# Fitting an antibody Fv to a helical face of proline dehydrogenase

A helical surface with exposed hydrophobic side chains and a charged rim poses a double problem: a binder has to cover the greasy centre while accommodating nearby acids and bases, which are costly to remove from water. Here that surface belonged to a proline dehydrogenase family protein from Escherichia coli, and the binder was an antibody Fv. All structures were models, and every verdict on binding was a prediction drawn from them rather than a measurement.

Target sequence, possibly a single domain: PGPRPSISIKLSALHPRYEVAQRERVLSELFANVLELAVRARKLNVGITIDAEEADRLELSLELYEKLMRDPAIAGWGEFGLDIQAYSKRCLPVLVWLTLLGRELGARIPLRLVKG

Starting Fv: VH: QVQLVQSGAEVKKPGSSVKVSCKASGGSVSDAIIGWVRQAPGQGLEWVGSVFSLLRKTNYARKFQGRVTITADKSSNIAYMELTSLRFEDTAVYYCARVGLQVVEEEGEDVPRVIVVWGQGTTVTVSS VL: QSALTQPPSASGSPGQSVTISCTGTYNDIGRNELISWYQQHAGKVPKLMIFEVSNRPSGVPDRFSGSKSGNTASLTVSGLQAEDEADYYCSSFKVSGIRLVFGGGTKLTVL

Folding the sequences together gives this model.
């Protein structure tokens, strides 16, 4: 019982072309990179949190997160989380959707609301 | 208070297309899920498809796959359902429904809620 | 071809209670809390009577109640009145697929 270590990952740090115009590359290449890290984090019992990035990348970040959280290698783990930037008015429906998605899937989705 | 107002009744020939609109006031079509449900005369409610623009998600019932396109336009605050290759069996009332994803206060706590508002329906008649 | 199974009809006398069932899969009903019931009078728009299994919207009489046990959701109408004669539909909202799943409907007759 003590606090479990965790790390936060900025997606732009893991892919040189993390932008909406590069959606296909992001969903194939970045997915593989993040999944590998998440699998290793799971084995080490270290929580991992994805920074959903502000503004123009929100939709891409959420798409990637949903794809990752459903992957059999980490589904049901419960320590794969997501940071949502509170700066956007769009954050409230996203938070509700993620909460309800977790309930539907029986999965724990750690969420942090962050200010930029 | 969210309200949805749909376009007027349409009479169409078999093989043609129809595009039904659903304009929202008091809420956005782009930050909520917009579903389309139809009801043929004397029949039950049948889901056609939905769009959630915020997450770039679209889903259609299998029987309509390939014939239906559902969109939501943020700037006009109008959602659309277009159904092509119309058949006599497509005669129905078509409803839009806005599935709002909100946080509401209940008994001193903030809780997530799914709040559904329906449009008044649009009668589409396919007749030769 | 409804994914949720309802009896096609139900009936009761004024003042009695009637329960309408809605049976589906574990994924559509058993573990899903986004279950709703709609009342539809002939020629009218469906009206939401119950959401999230057991919650009543403002303006819906408390004689309408909802519950769930296993893979079956239930709508109970107590103190039946003539105006309760209508079609009733259950639905399940699947967040992941943004999909509404409906029952086939139950025609409630007040005798």
């Amino acid at each position: 019982p003590g606090p479990r270590p965790s790390i936060s990952i900025k997606l732009s740090a893991l892919h040189p072309r993390y932008e909406v115009a590069q959606r296909e590359r992001v969903l194939s290449e970045l997915f593989a990179n993040v999944l590998e890290l998440a699998v290793r984090a799971r084995k080490l019992n270290v929580g991992i949190t994805i920074d959903a990035e502000e503004a123009d990348r929100l939709e891409l970040s959420l798409e990637l997160y949903e794809k990752l959280m459903r992957d059999p290698a980490i589904a049901g783990w419960g320590e794969f989380g997501l940071d949502i930037q509170a700066y956007s008015k769009r954050c409230l429906p996203v938070l509700v959707w993620l909460t309800l998605l977790g309930r539907e899937l029986g999965a724990r989705i750690p969420l942090r609301l962050v200010k930029g | 208070q969210v309200q949805l107002v749909q376009s007027g009744a349409e009479v169409k020939k078999p093989g043609s297309s129809v595009k039904v609109s659903c304009k929202a006031s008091g809420g956005s079509v782009s930050d909520a899920i917009i579903g389309w449900v139809r009801q043929a005369p004397g029949q039950g409610l049948e889901w056609v498809g939905s769009v959630f623009s915020l997450l770039r998600k679209t889903n259609y019932a299998r029987k309509f796959q390939g014939r239906v396109t559902i969109t939501a336009d943020k700037s006009s605050n109008i959602a659309y359902m277009e159904l092509t290759s119309l058949r006599f069996e497509d005669t129905a009332v078509y409803y839009c429904a806005r599935v709002g994803l909100q946080v509401v206060e209940e008994e001193g706590e903030d809780v997530p809620r799914v709040i559904v508002v329906w449009g008044q329906g649009t009668t589409v008649t396919v007749s030769s | 071809q409804s994914a949720l199974t309802q009896p096609p009809s139900a009936s009761g006398s004024p003042g009695q209670s009637v329960t309408i069932s809605c049976t589906g899969t574990y994924n559509d009903i058993g573990r899903n809390e986004l279950i709703s019931w709609y009342q539809q009078h002939a020629g009218k728009v469906p009206k939401l009577m119950i959401f999230e299994v057991s919650n009543r919207p403002s303006g819906v009489p408390d004689r309408f109640s909802g519950s769930k046990s296993g893979n079956t959701a239930s709508l109970t109408v107590s103190g039946l009145q003539a105006e309760d004669e209508a079609d009733y539909y259950c639905s399940s909202f699947k967040v992941s697929g943004i999909r509404l799943v409906f029952g086939g409907g139950t025609k409630l007759t007040v005798l």

Numbering ran sequentially along each chain, with no antibody scheme applied. Initially, heavy F52, L55 and L101 and light V95 surrounded target W97. At the rim, heavy K57 paired with target E66, and light R31, V95 and S96 hydrogen-bonded to target E104. Each step modified the current lead, at first the starting Fv.

## Around target V96 and E104

Step 1, heavy Q102→I + light R31→N, left the modelled interface about as good as before. Heavy 102 only grazed target V96 with either side chain. The shorter light N31 lost the arginine's hydrogen bond to the target E104 backbone and its contact with target L105. Light K94 gained a salt bridge to that glutamate, possibly compensating.

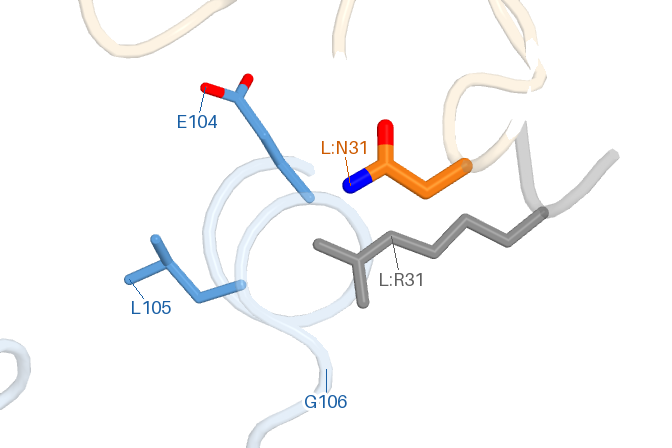
Light R31→N near target E104, L105 and G106, with the old side chain gray, the new one orange and target residues blue. Throughout, dashed lines are the polar contacts of just the one model drawn; only those that persist from model to model count as bonds in the text.

In step 2, heavy P112→G + light S96→T had a neutral predicted effect. Glycine gave up most of the proline's contact with target V96. Threonine kept the serine's hydrogen bonds and added packing against target E104 and L105, but light R31 and K94 lost contacts with those same residues.

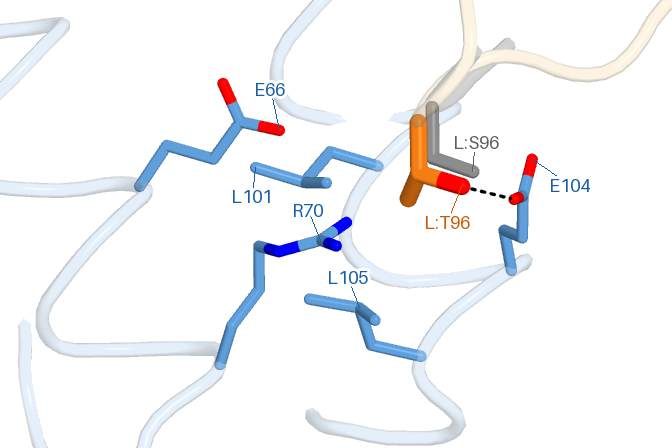
Light S96→T among target E66, R70, L101, E104 and L105.

Heavy Q102→H + V103→I, step 3, also ranked level with the current lead. Heavy H102 remained peripheral. The larger heavy I103 reached target V96 as heavy P112 lost it, so one hydrophobic contact apparently replaced another.

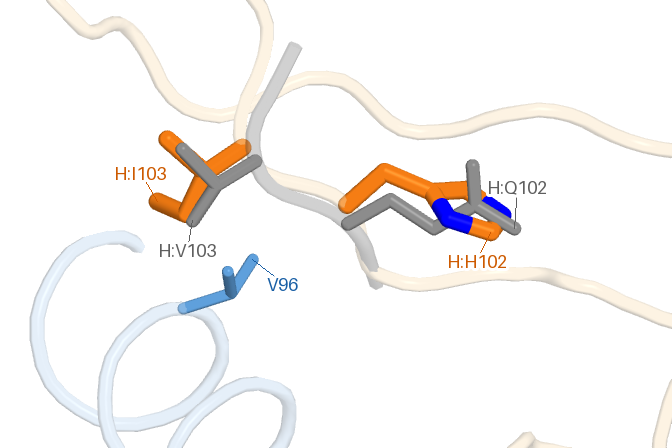
Heavy V103→I and Q102→H beside target V96.

## The patch around target W97 and its rim

Step 4 combined heavy L55→F + light R31→F, and the modelled interaction got neither stronger nor weaker. Heavy F55 retained target L62 and W97 and extended to V94 and L98, a chemically sensible setting for an aromatic ring. Light F31, however, could not donate the arginine's hydrogen bond, so gain and loss may have cancelled.

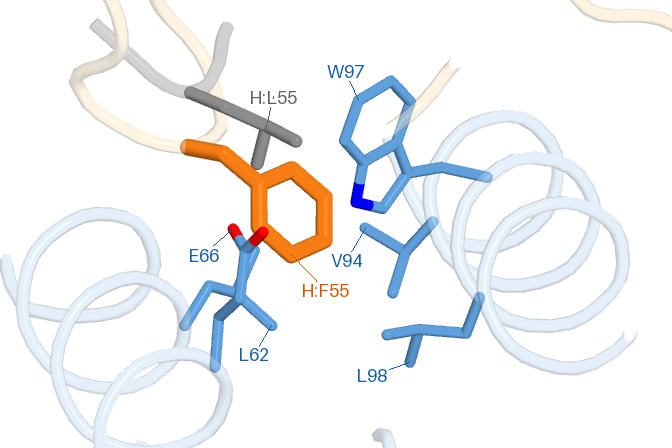
Heavy L55→F with target L62, E66, V94, W97 and L98.

With light V95→Y + S96→H in step 5, the ranking held steady. The pose nevertheless shifted. Light Y95 still touched target W97 and L100 but traded L101 for E66, while light H96 swapped its side-chain hydrogen bond from target E104 to E66. Heavy F52 gained packing, and heavy K57 lost its salt bridge.

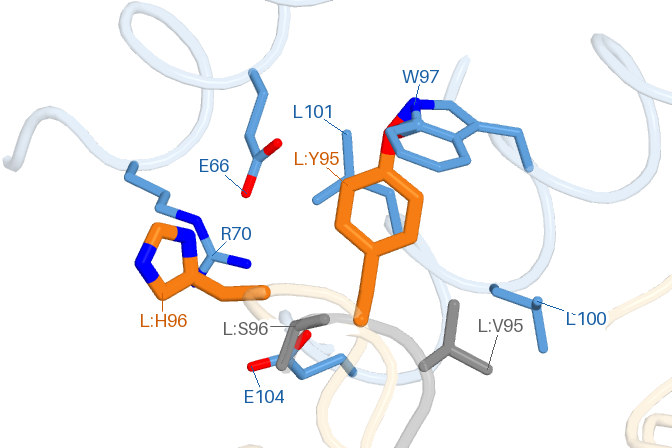
Light V95→Y and S96→H with target E66, R70, W97, L100, L101 and E104.

Step 6, heavy F52→L + L54→F, was not expected to alter affinity. Leucine at heavy 52 still lay against target W97, suggesting that this contact did not require a ring. Heavy F54 kept target V94 and exchanged R90 for P93.

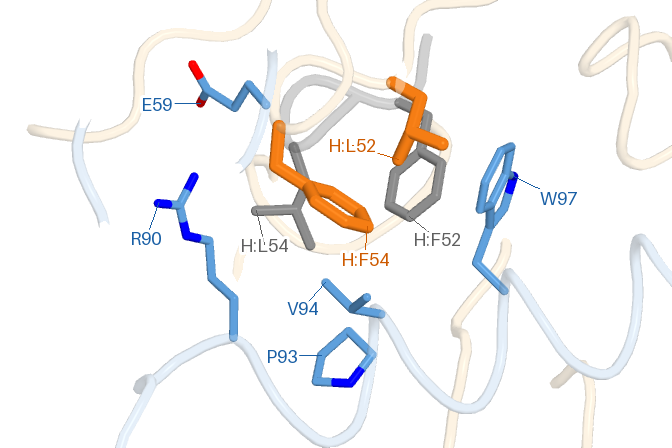
Heavy L54→F and F52→L near target E59, R90, P93, V94 and W97.

The predicted effect of step 7, heavy R56→I + light K94→R, was negligible. Heavy R56 had touched target E59 without forming a salt bridge, and isoleucine preserved that contact. Light R94 added a salt bridge to target E104, perhaps worth little at a rim where water competes.

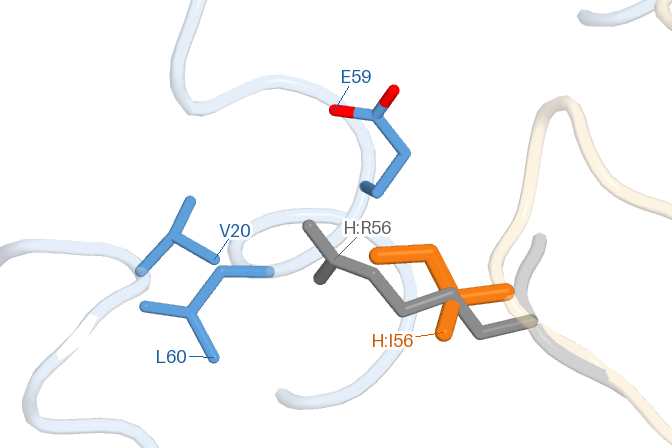
Heavy R56→I with target V20, E59 and L60.

## Heavy CDR1, heavy CDR3 and light CDR1

Heavy D31→S + Q102→L made step 8, which ranked alongside the current lead. Before and after, these positions merely brushed target P93 and V96, respectively, probably leaving their chemistry little to act on.

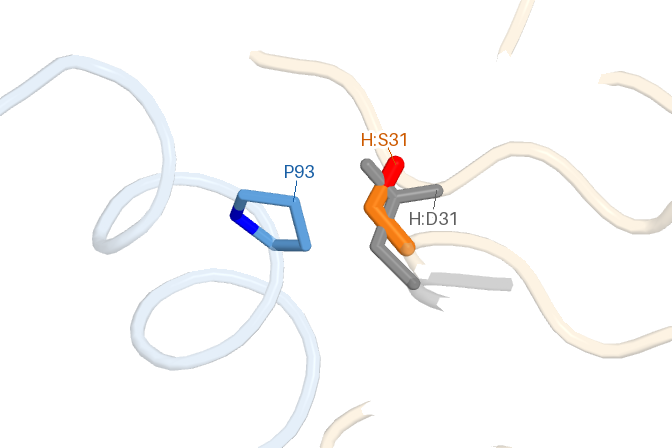
Heavy D31→S beside target P93.

Step 9 tried heavy Q102→I + light R31→H, with no appreciable change in the modelled interface. Heavy I102 again stayed marginal. Light H31 donated a hydrogen bond to the backbone of target R103, replacing the arginine's bond to E104 and losing its contact with L105.

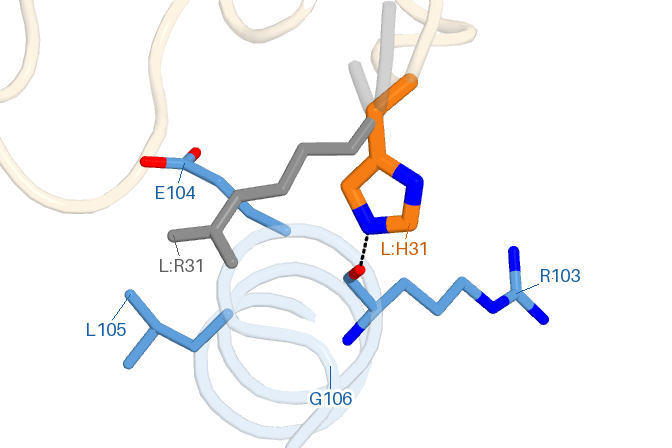
Light R31→H next to target R103, E104, L105 and G106.

Step 10 introduced heavy V103→F + light E33→N, and the modelled interface improved, making this the current lead. Light E33 had made no stable contact, whereas N33 bonded to the backbone of target E104 through both its main chain and its side chain. Carbonyls at a helix end often lack partners, and an amide can donate to them where a carboxylate cannot. Removing a negative charge near target E104 may also have helped.

Heavy F103 made no lasting contact, so the asparagine was the likelier cause, although neither substitution was tested alone. The pose also moved: heavy F52 and L55 gained target P93, heavy K57 lost its salt bridge, and heavy R56 approached the like-charged target R90.

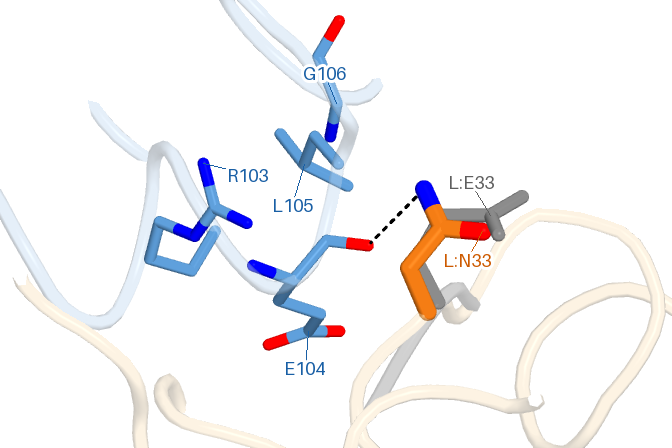
Light E33→N with target R103, E104, L105 and G106, the old binder superposed on the new pose.

## The hydrophobic helix face

Built on that design, step 11, heavy I33→F + R56→I, brought no predicted gain or loss. Heavy F33 settled against target W97 and L100, where isoleucine had only skimmed L100. Heavy I56 avoided target R90 but forfeited the salt bridge that the arginine now made with target E59, and heavy K57 lost contact with target W97.

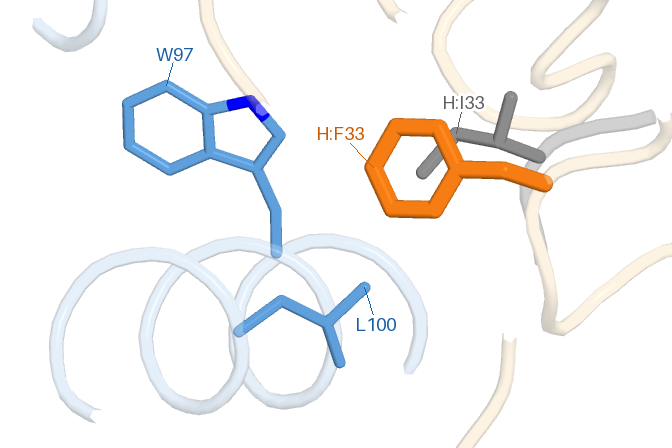
Heavy I33→F against target W97 and L100.

After heavy L54→R + L101→W in step 12, the modelled interaction was about equally strong. Heavy R54 kept target P93, bonded to the target K89 backbone, and used its own backbone to bond to target R90. Heavy W101 added target L95 to the leucine's contacts with V96 and T99. The contacts did not explain why these additions failed to help.

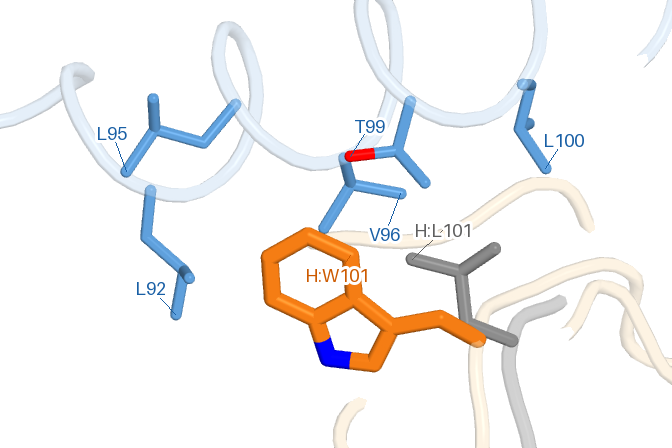
Heavy L101→W with target L92, L95, V96, T99 and L100.

## The two ends of the target helix

Step 13, light N33→Y + S96→T, was expected to reduce affinity and was discarded. Light Y33 lost the asparagine's hydrogen bonds and found no stable partner. Light 96, previously just within reach of target E66 and R70, returned to E104 as threonine, and several contacts of the starting pose reappeared. Since light T96 had been tolerated in step 2, albeit in another context, losing the small amide was the more plausible cause.

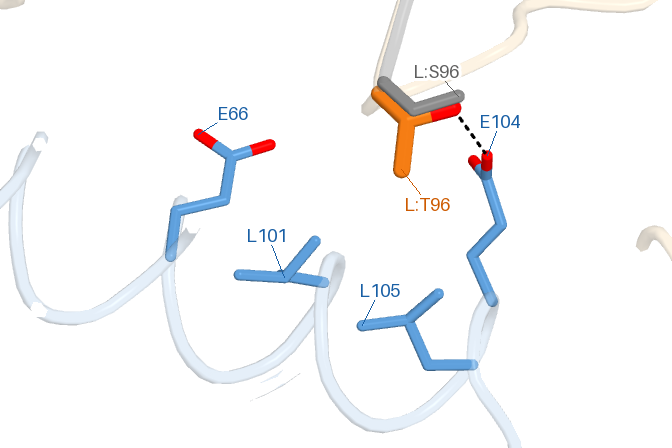
Light S96→T with target E66, L101, E104 and L105, the old binder superposed on the new pose.

For step 14, heavy L54→Q + light K94→R, the predicted effect was positive, and the design became the current lead. Heavy Q54 kept the contact with target P93 and added a hydrogen bond from its backbone to target R90. Light 94 remained at the fringe of target E104. A neutral polar side chain may have suited this charged edge, but heavy R54 had made the same bond without a net gain, so the contacts did not settle which substitution helped.

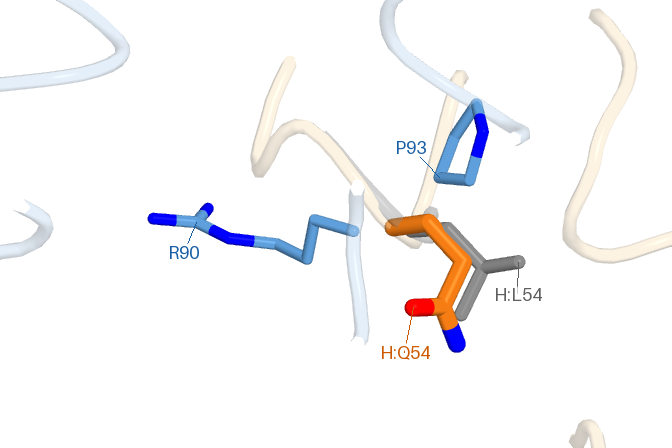
Heavy L54→Q beside target R90 and P93.

Light R31→Y + L34→I, step 15, left the ranking essentially unchanged. Light Y31 kept target L105 while shedding both a hydrogen bond to the target R70 backbone and a like-charge encounter with that arginine, plausibly an even trade. Light I34 touched target R103 and E104, as leucine had.

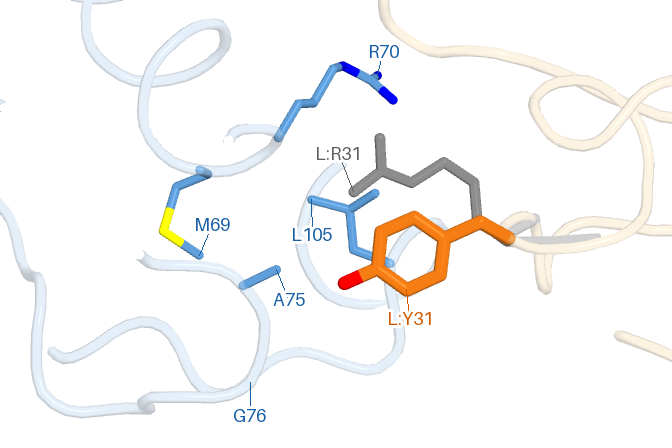
Light R31→Y with target M69, R70, A75, G76 and L105.

## What the target asked of a binder

The best design came from step 14 and carried heavy L54→Q + V103→F and light E33→N + K94→R. It ranked far higher than the start, with moderate confidence in its predicted interface.

Final Fv: VH: QVQLVQSGAEVKKPGSSVKVSCKASGGSVSDAIIGWVRQAPGQGLEWVGSVFSQLRKTNYARKFQGRVTITADKSSNIAYMELTSLRFEDTAVYYCARVGLQFVEEEGEDVPRVIVVWGQGTTVTVSS VL: QSALTQPPSASGSPGQSVTISCTGTYNDIGRNNLISWYQQHAGKVPKLMIFEVSNRPSGVPDRFSGSKSGNTASLTVSGLQAEDEADYYCSSFRVSGIRLVFGGGTKLTVL

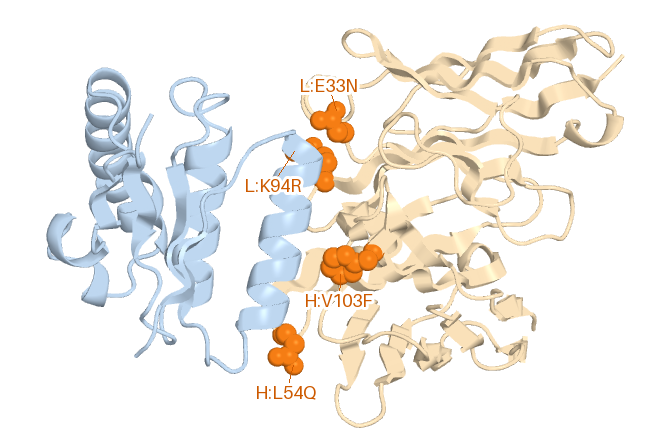
The final complex, with the target pale blue, the binder pale orange and side chains that differ from the start as orange spheres.

The predictions favored hydrophobic cover for target P93, V96, W97 and L100, supplied by heavy F52, L55, L101 and V114 and light V95. Enlarging side chains on this patch brought no net benefit in the combinations tried, nor did varying peripheral heavy 102. Salt bridges from heavy R56 to target E59 and light E52 to target R103 flanked the final interface, although the former could be traded away.

The clearest predicted preference was for a small amide at light 33, bonding to the target E104 backbone, with glutamine at heavy 54 near target R90 as a more tentative choice. Designs with an acid or a bulky aromatic at light 33 fared less well in the models, making those the side chains to avoid there.